The target is a bacterial DUF1499 domain-containing protein.

Target sequence: MNAPRTRSLLIASLSLITAACAGTRPAQVGIQQAGLAACPSSPNCVSSDSSDSAHRVAPFVLNSPPAKAWKTVRAVVAALPDTQVVAASASRLHAESTSEIFGFVDDLELQLRPSQGLIAVRSASRLGYGDMGVNRRRVEELRAALIARGVVR

Starting minibinder sequence: QFITPEEIAMARQRFEINYKYLKSQIKKTKKGSPERIYAEAQLEELEKIMKAFKKKLKKQKKAQ

A model of the two together, with the target as the first chain:
Amino acid sequence: MNAPRTRSLLIASLSLITAACAGTRPAQVGIQQAGLAACPSSPNCVSSDSSDSAHRVAPFVLNSPPAKAWKTVRAVVAALPDTQVVAASASRLHAESTSEIFGFVDDLELQLRPSQGLIAVRSASRLGYGDMGVNRRRVEELRAALIARGVVR
Amino acid sequence: QFITPEEIAMARQRFEINYKYLKSQIKKTKKGSPERIYAEAQLEELEKIMKAFKKKLKKQKKAQ
């Protein structure tokens, strides 16, 4: 007499580590993502979506109609030194900053959020732990440039 | 492009803090684990960046 058994499908969960090389684009970065990725524990990441002070930066608060602001934001980011826009949409922008002198690659990501009247921002280094404050400085320099153009406050 | 003494000092500090961090991560993690493999890949990339930076400094010295 055979009792019915629940067959546990042992799915061998291959921990599919996306083996992103240190200089390659992390899988969590890019305009195909629904939102901005969380910062890791390392201090080489800042995000307006972070709640802790070590990673937190203010979002860009819109001071003009969202589409107008977004056009200016795309132009300003494309003109930043050592920076290349690698993907863009109506609400997302991803740029890579590669210091010609140092060779580190940082990802700058923006998300337009019209219903919240803001642009969310993340700036993070691909490699290692410390960035000597570079990512926070990049966000604040970008903020200053956008304020000067009147599109954010 | 001329690399200033301040930029050299900043680069050295960034290399040092990241080198120490990655060596520590490798030491803390199990051989063959995903965490160690990732840290080893990051260290290899850091070493390439450091080598390229040193090469740029040598070129700058020769051009002066």

All structures and binding effects described here are model predictions, not experimental measurements.

Step 1. With the starting binder as the baseline, is the M10F variant going to bind the target worse?

Prediction: No, better. On the binder's first helix, M10 only grazes target M132, whereas phenylalanine packs against target F102, M132 and V134. The ring probably fills this hydrophobic patch more fully, outweighing some packing lost elsewhere. M10F joins the baseline.

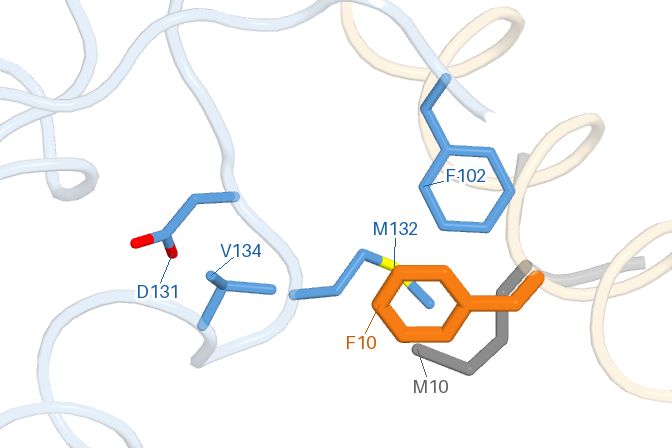
M10F, with the old side chain in gray, the new one in orange, and target F102, M132 and V134 in blue. These views use one predicted model apiece and draw its polar contacts as dashes; a bond that most other predictions lack is treated as absent in the text.

Step 2. Would you rate K48R as positive, negative, or null for affinity?

Prediction: Null, most likely. Neither lysine nor arginine makes a lasting target contact from this site on the binder's second helix, and the positive charge is preserved. The baseline keeps K48.

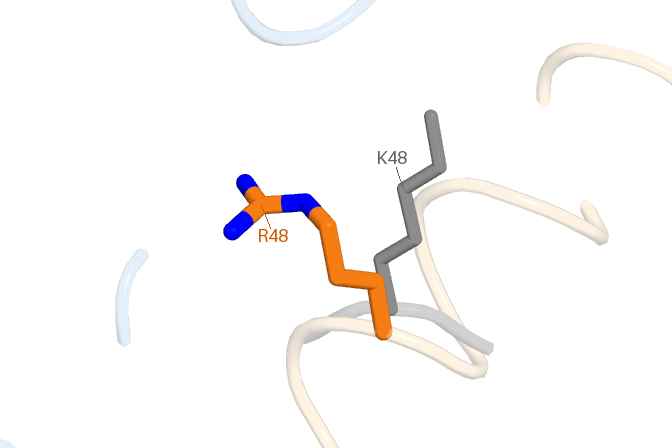
K48R, with no target residue near enough to be drawn.

Step 3. Would you expect Q42D to help this binder engage the target?

Prediction: No, it should hinder engagement. Q42, on the second helix, rests against target L127 and hydrogen-bonds to the backbone of target G128. The shorter aspartate keeps the packing but trades that bond for a salt bridge with target R7, apparently a poor exchange. The baseline is unchanged.

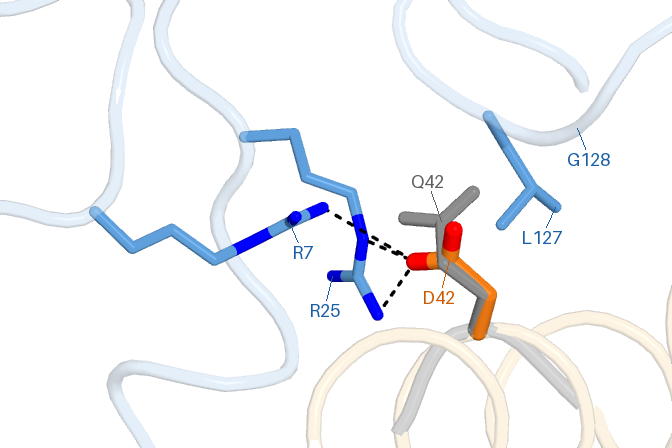
Q42D near target R7, L127 and G128, with the old binder overlaid on the new pose.

Step 4. Is the I3R variant going to bind the target worse?

Prediction: Yes, far worse. I3, in the binder's N-terminal loop, lies against target I101. Arginine still reaches I101, adding contact with target E100 and a salt bridge to target D82, but binder F10 loses its packing on target F102. A compact hydrophobic residue may seat this end of the binder better than a long, charged one. I3 stays.

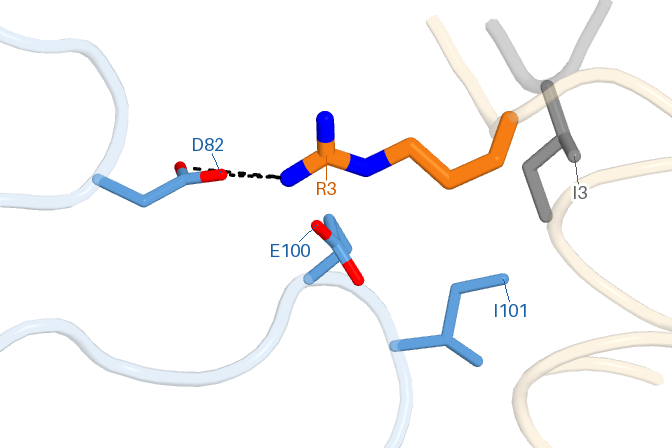
I3R beside target D82, E100 and I101.

Step 5. Is R14Q/Y21W positive, negative, or null for affinity?

Prediction: Strongly negative, most likely. On the baseline's first helix, R14 packs against target F104, D131 and M132 and hydrogen-bonds to target S125, while Y21 meets target Y129. The variant cannot be placed reliably on the target, so its contacts cannot explain the loss or show which mutation is responsible. Neither is kept.

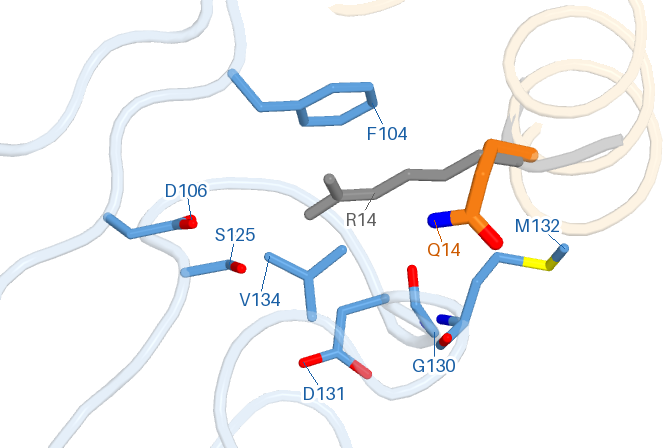
R14Q near target F104, D106, S125 and M132, with the variant overlaid on the earlier design's pose.

Step 6. Should R14M help the binder engage the target?

Prediction: No, it should weaken engagement. Methionine preserves the packing against target F104, D131 and M132 but gives up the hydrogen bond to target S125. This single mutation suggests that arginine's charged, hydrogen-bonding tip supplies something that packing alone cannot. The baseline retains R14.

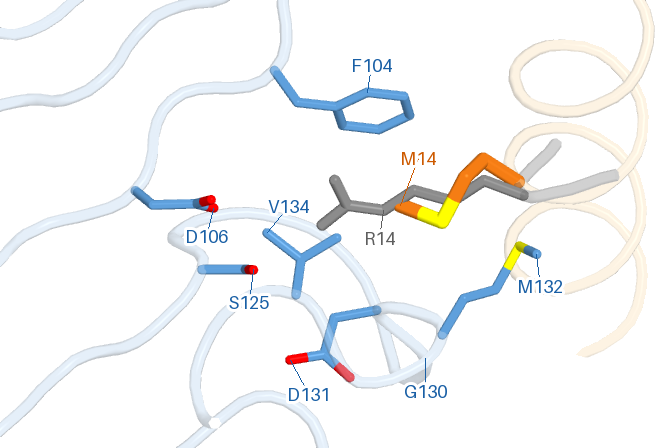
R14M among target F104, D106, S125, D131 and M132.

Step 7. Will the E7D/R14Y/Y21W variant bind the target worse?

Prediction: Yes, worse. All three sites are on the first helix. E7 brushes target I101 and F102, while D7 settles against I101, and W21 keeps the contact with target Y129. Y14 retains only target F104, losing D131, M132 and the bond to S125. Removing arginine is a plausible cause, given step 6, though it is not isolated here. The baseline stands.

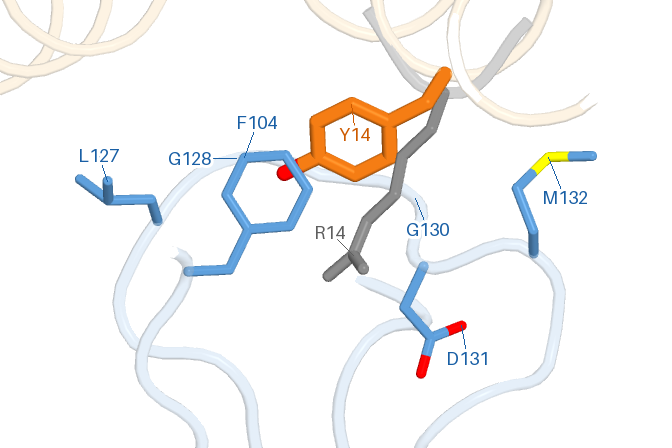
R14Y near target F104, D131 and M132, with the old binder overlaid on the new pose.

Step 8. How would you rate L22Y/Q42D for affinity: positive, negative, or null?

Prediction: Positive, most likely. L22, on the first helix, has no stable target contact, but tyrosine reaches target L127 and G128 and hydrogen-bonds to the G128 backbone. D42 again keeps target L127 while losing glutamine's bond to G128. Since Q42D alone is unfavorable, the gain probably comes from Y22, which takes over the bonding to this loop and adds packing. Both mutations enter the baseline.

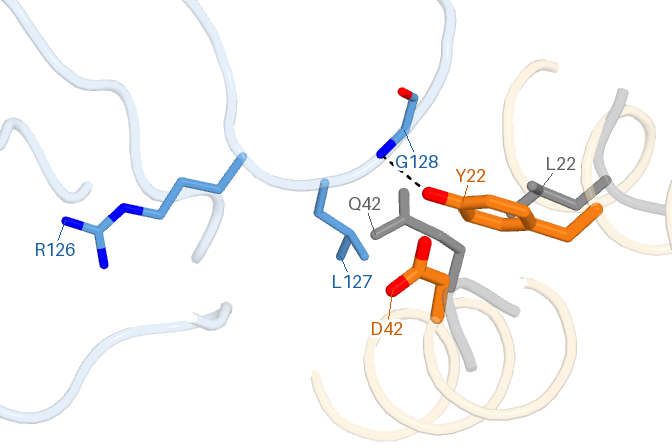
L22Y/Q42D beside target R126, L127 and G128.

Step 9. Would you expect Q13I/D42M to help the binder engage the target?

Prediction: No, it should hinder engagement. Position 13, on the first helix, touches target M132 before and after, and position 42 likewise stays against target L127. The contacts do not explain the decline, but the more hydrophobic side chains find no new partners. Neither mutation is kept.

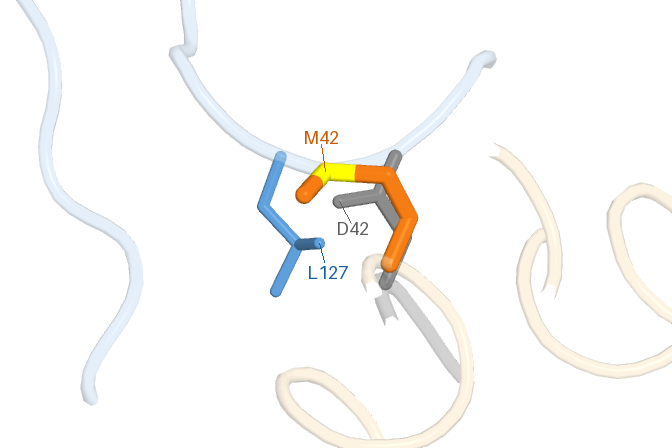
D42M beside target L127.

Step 10. Is the F10M/K20D variant going to bind the target worse?

Prediction: Yes, worse. Methionine at position 10 keeps target M132 but lets go of F102 and V134. Position 20, also on the first helix, has no persistent target contact with either charge. Losing the ring is the likelier cause, mirroring step 1, although the charge reversal could contribute. The baseline is unchanged.

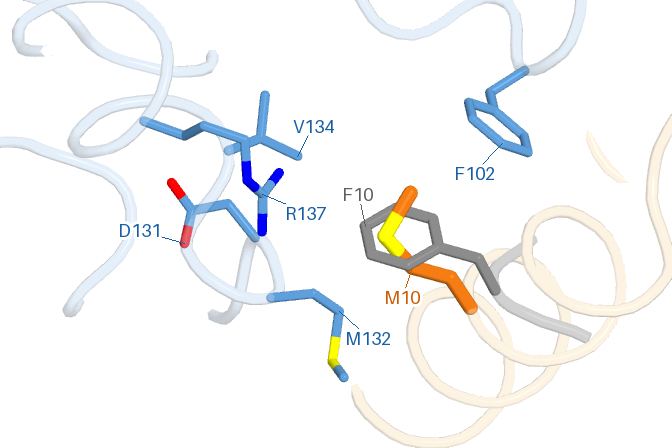
F10M near target F102, M132 and V134.

Step 11. Would you call R14Y/I49L positive, negative, or null for affinity?

Prediction: Negative, most likely. Y14 keeps the packing against target F104, D131 and M132 and bonds to the backbone of target L127. However, it loses the hydrogen bond to target S125 and the salt bridge that R14 makes with target D106 in this baseline. On the second helix, L49 adds target F104 to isoleucine's contact with G103. The missing arginine is again the suspect, and the pair is set aside.

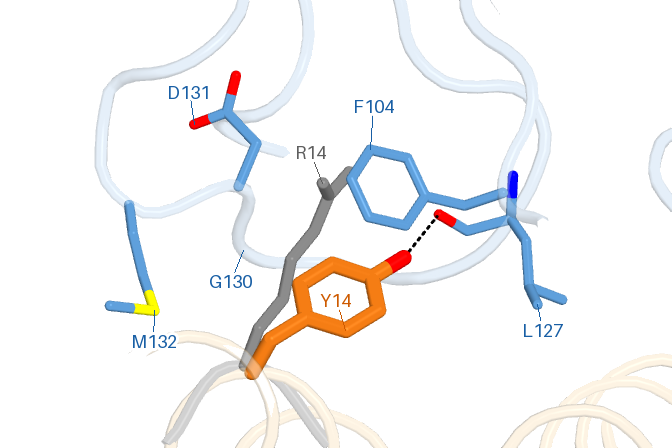
R14Y near target F104, L127, D131 and M132, with the old binder overlaid on the new pose.

Step 12. Is I3F/Y22L likely to help the binder engage the target?

Prediction: No, it should hinder engagement severely. F3 keeps target I101 and adds E100, but L22 gives up tyrosine's packing against target L127 and G128 along with its backbone hydrogen bond. This recreates the unfavorable pairing of L22 and D42 from step 3. The bulkier residue at position 3 may add to the cost. I3 and Y22 stay.

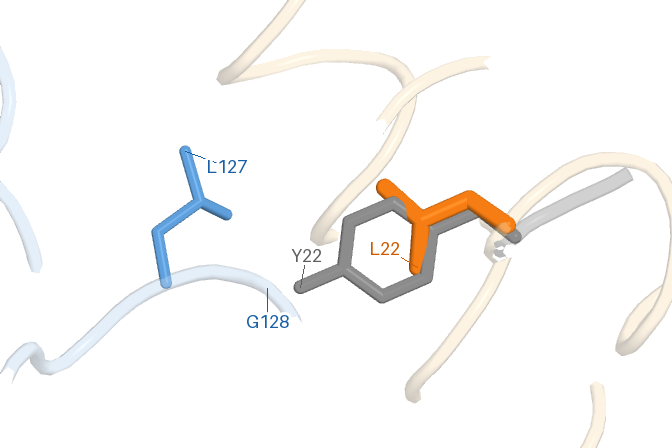
Y22L beside target L127 and G128.

Step 13. Will the E7D/Y21W variant bind the target worse?

Prediction: No, about equally. D7 rests against target F102, where E7 only skims I101 and F102, and W21 meets target Y129 as tyrosine does. Each swap preserves the acidic or aromatic character of its site. Their tolerance here points toward position 14 as the trouble in steps 5 and 7, albeit on a different baseline. Neither is adopted.

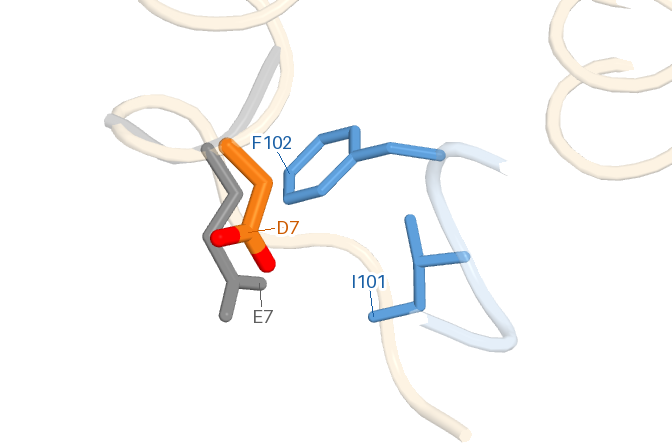
E7D beside target I101 and F102.

Step 14. Is E7D/E45K/K62A positive, negative, or null for affinity?

Prediction: Null, most likely. D7 again lies against target F102. On the second helix, position 45 touches target L127 as either glutamate or lysine, perhaps through the hydrocarbon stretch both possess, and position 62 has no regular partner on the target in either form. The baseline stays as it is.

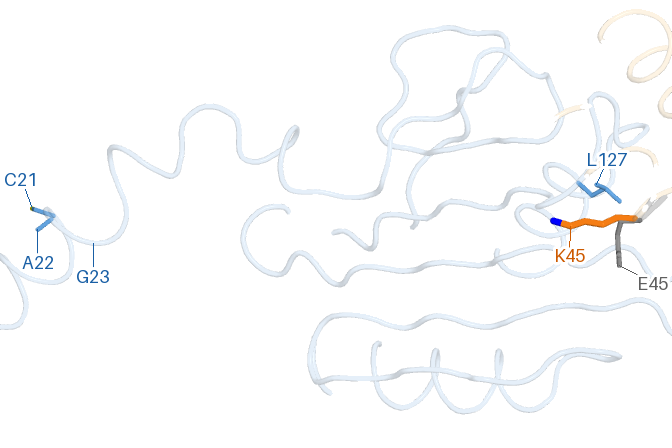
E45K near target C21, A22, G23 and L127.

Step 15. Would you expect Q13M/Y21L/L46M to help the binder engage the target?

Prediction: No, it should hinder engagement greatly. In the baseline, Q13 meets target M132, Y21 meets target Y129, and L46 on the second helix contacts target F104 and L127. No dependable bound arrangement emerges for the variant. Losing the ring at 21 or the branched shape at 46 could matter, but the cause is unresolved. All three mutations are dropped.

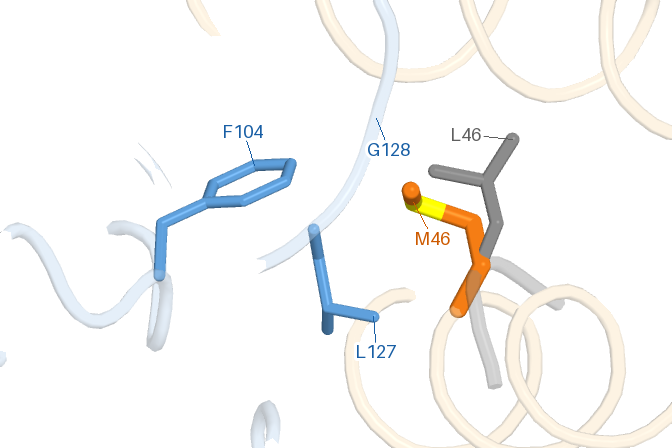
L46M near target F104, L127 and G128.

Step 16. Is the A11G variant going to bind the target worse?

Prediction: No, about equally. A11, on the first helix, sits against target F102, which glycine scarcely reaches. Other contacts appear, including binder F15 with target F102 and binder I49 with target F104, and these may offset the missing methyl group. The baseline keeps A11.

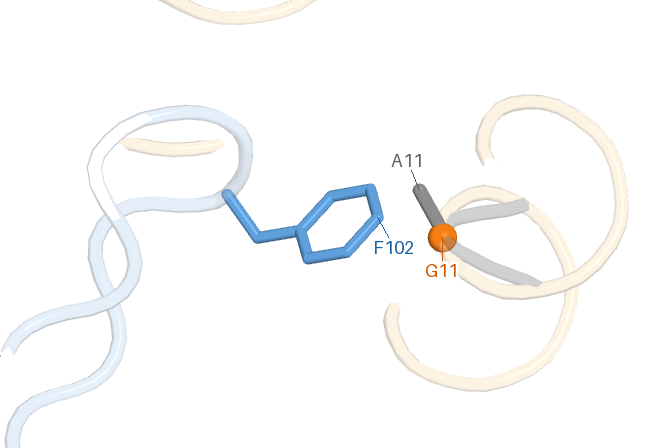
A11G beside target F102, with the old binder overlaid on the new pose.

Step 17. Would you rate Q13K/E45K/I49L as positive, negative, or null for affinity?

Prediction: Positive, most likely. K13 and K45 preserve the contacts with target M132 and L127, respectively, while L49 reaches target F104 as well as G103. Binder E7 also settles against target I101. Fuller packing or added positive charge may help, but no mutation can be credited alone: E45K also appears in a neutral combination, and I49L in an unfavorable one. All three join the baseline.

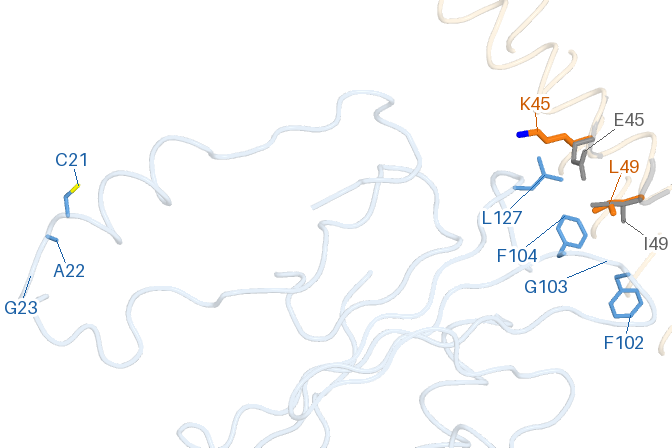
E45K/I49L near target A22, G103, F104 and L127.

Step 18. Should I3L/F10L/F15L help the binder engage the target?

Prediction: No, it should weaken engagement sharply. L3 loses target I101, and L10 keeps target M132 and V134 but loses F102. On the first helix, L15 touches target F104 as F15 does. Elsewhere, binder L46 parts from target L127, and binder K56 loses its bond to the backbone of target E100. All three sites remain hydrophobic, so size and shape seem to matter, though each mutation's share is unknown. None is kept.

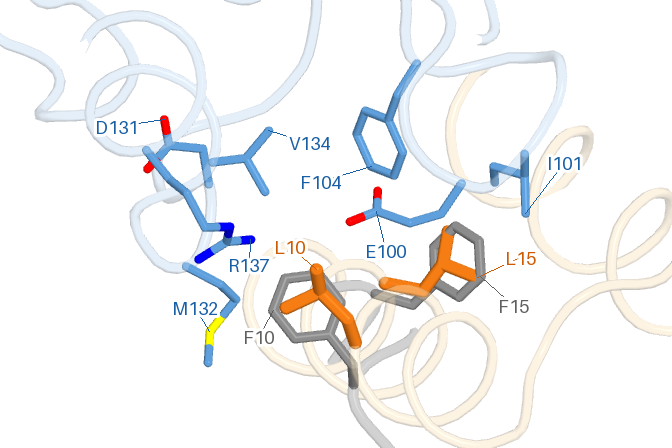
F10L/F15L near target I101, F104, M132 and V134.

The best design overall comes from step 17. It carries M10F/Q13K/L22Y/Q42D/E45K/I49L and is predicted to bind far better than the starting binder, with a confidently modelled interface.

Final sequence: QFITPEEIAFARKRFEINYKYYKSQIKKTKKGSPERIYAEADLEKLEKLMKAFKKKLKKQKKAQ

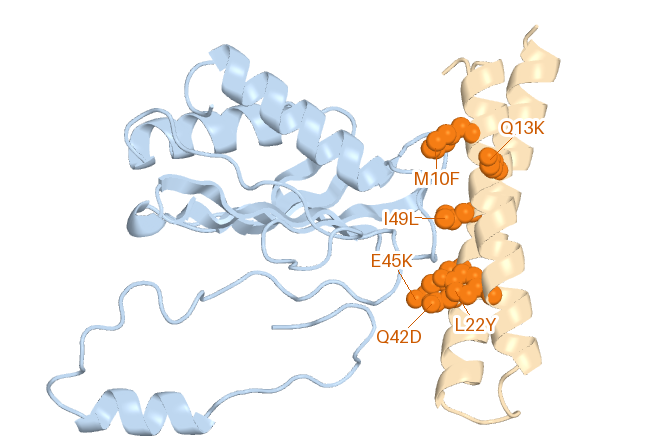
The final complex, with the target in pale blue, the binder in pale orange, and side chains that differ from the start as orange spheres.

Against this target, the predictions favor a binder that covers the hydrophobic residues in and beside two loops while hydrogen-bonding to their backbone. Binder position 10 does best with phenylalanine, spanning target F102, M132 and V134. Position 14 favors arginine, which combines packing with a hydrogen bond to target S125 and, in some models, a salt bridge to target D106. Position 22 favors tyrosine, which bonds to target G128, next to the bonds from binder N18 to the backbone of target Y129 and G130.

Around these, the favored design sets I3 against target I101, F15, L46 and L49 against target F104, and an aromatic residue at 21 against target Y129. Lysines at 13 and 45 are supported only as a group with L49, and D42 only alongside Y22. Binder positions 7, 11, 48 and 62 appear to tolerate the changes tried.

The predictions argue against replacing R14, shrinking F10, putting arginine at position 3, or leaving target G128 without a hydrogen-bond partner. They also caution against assuming that a new salt bridge or a more hydrophobic side chain will help by itself.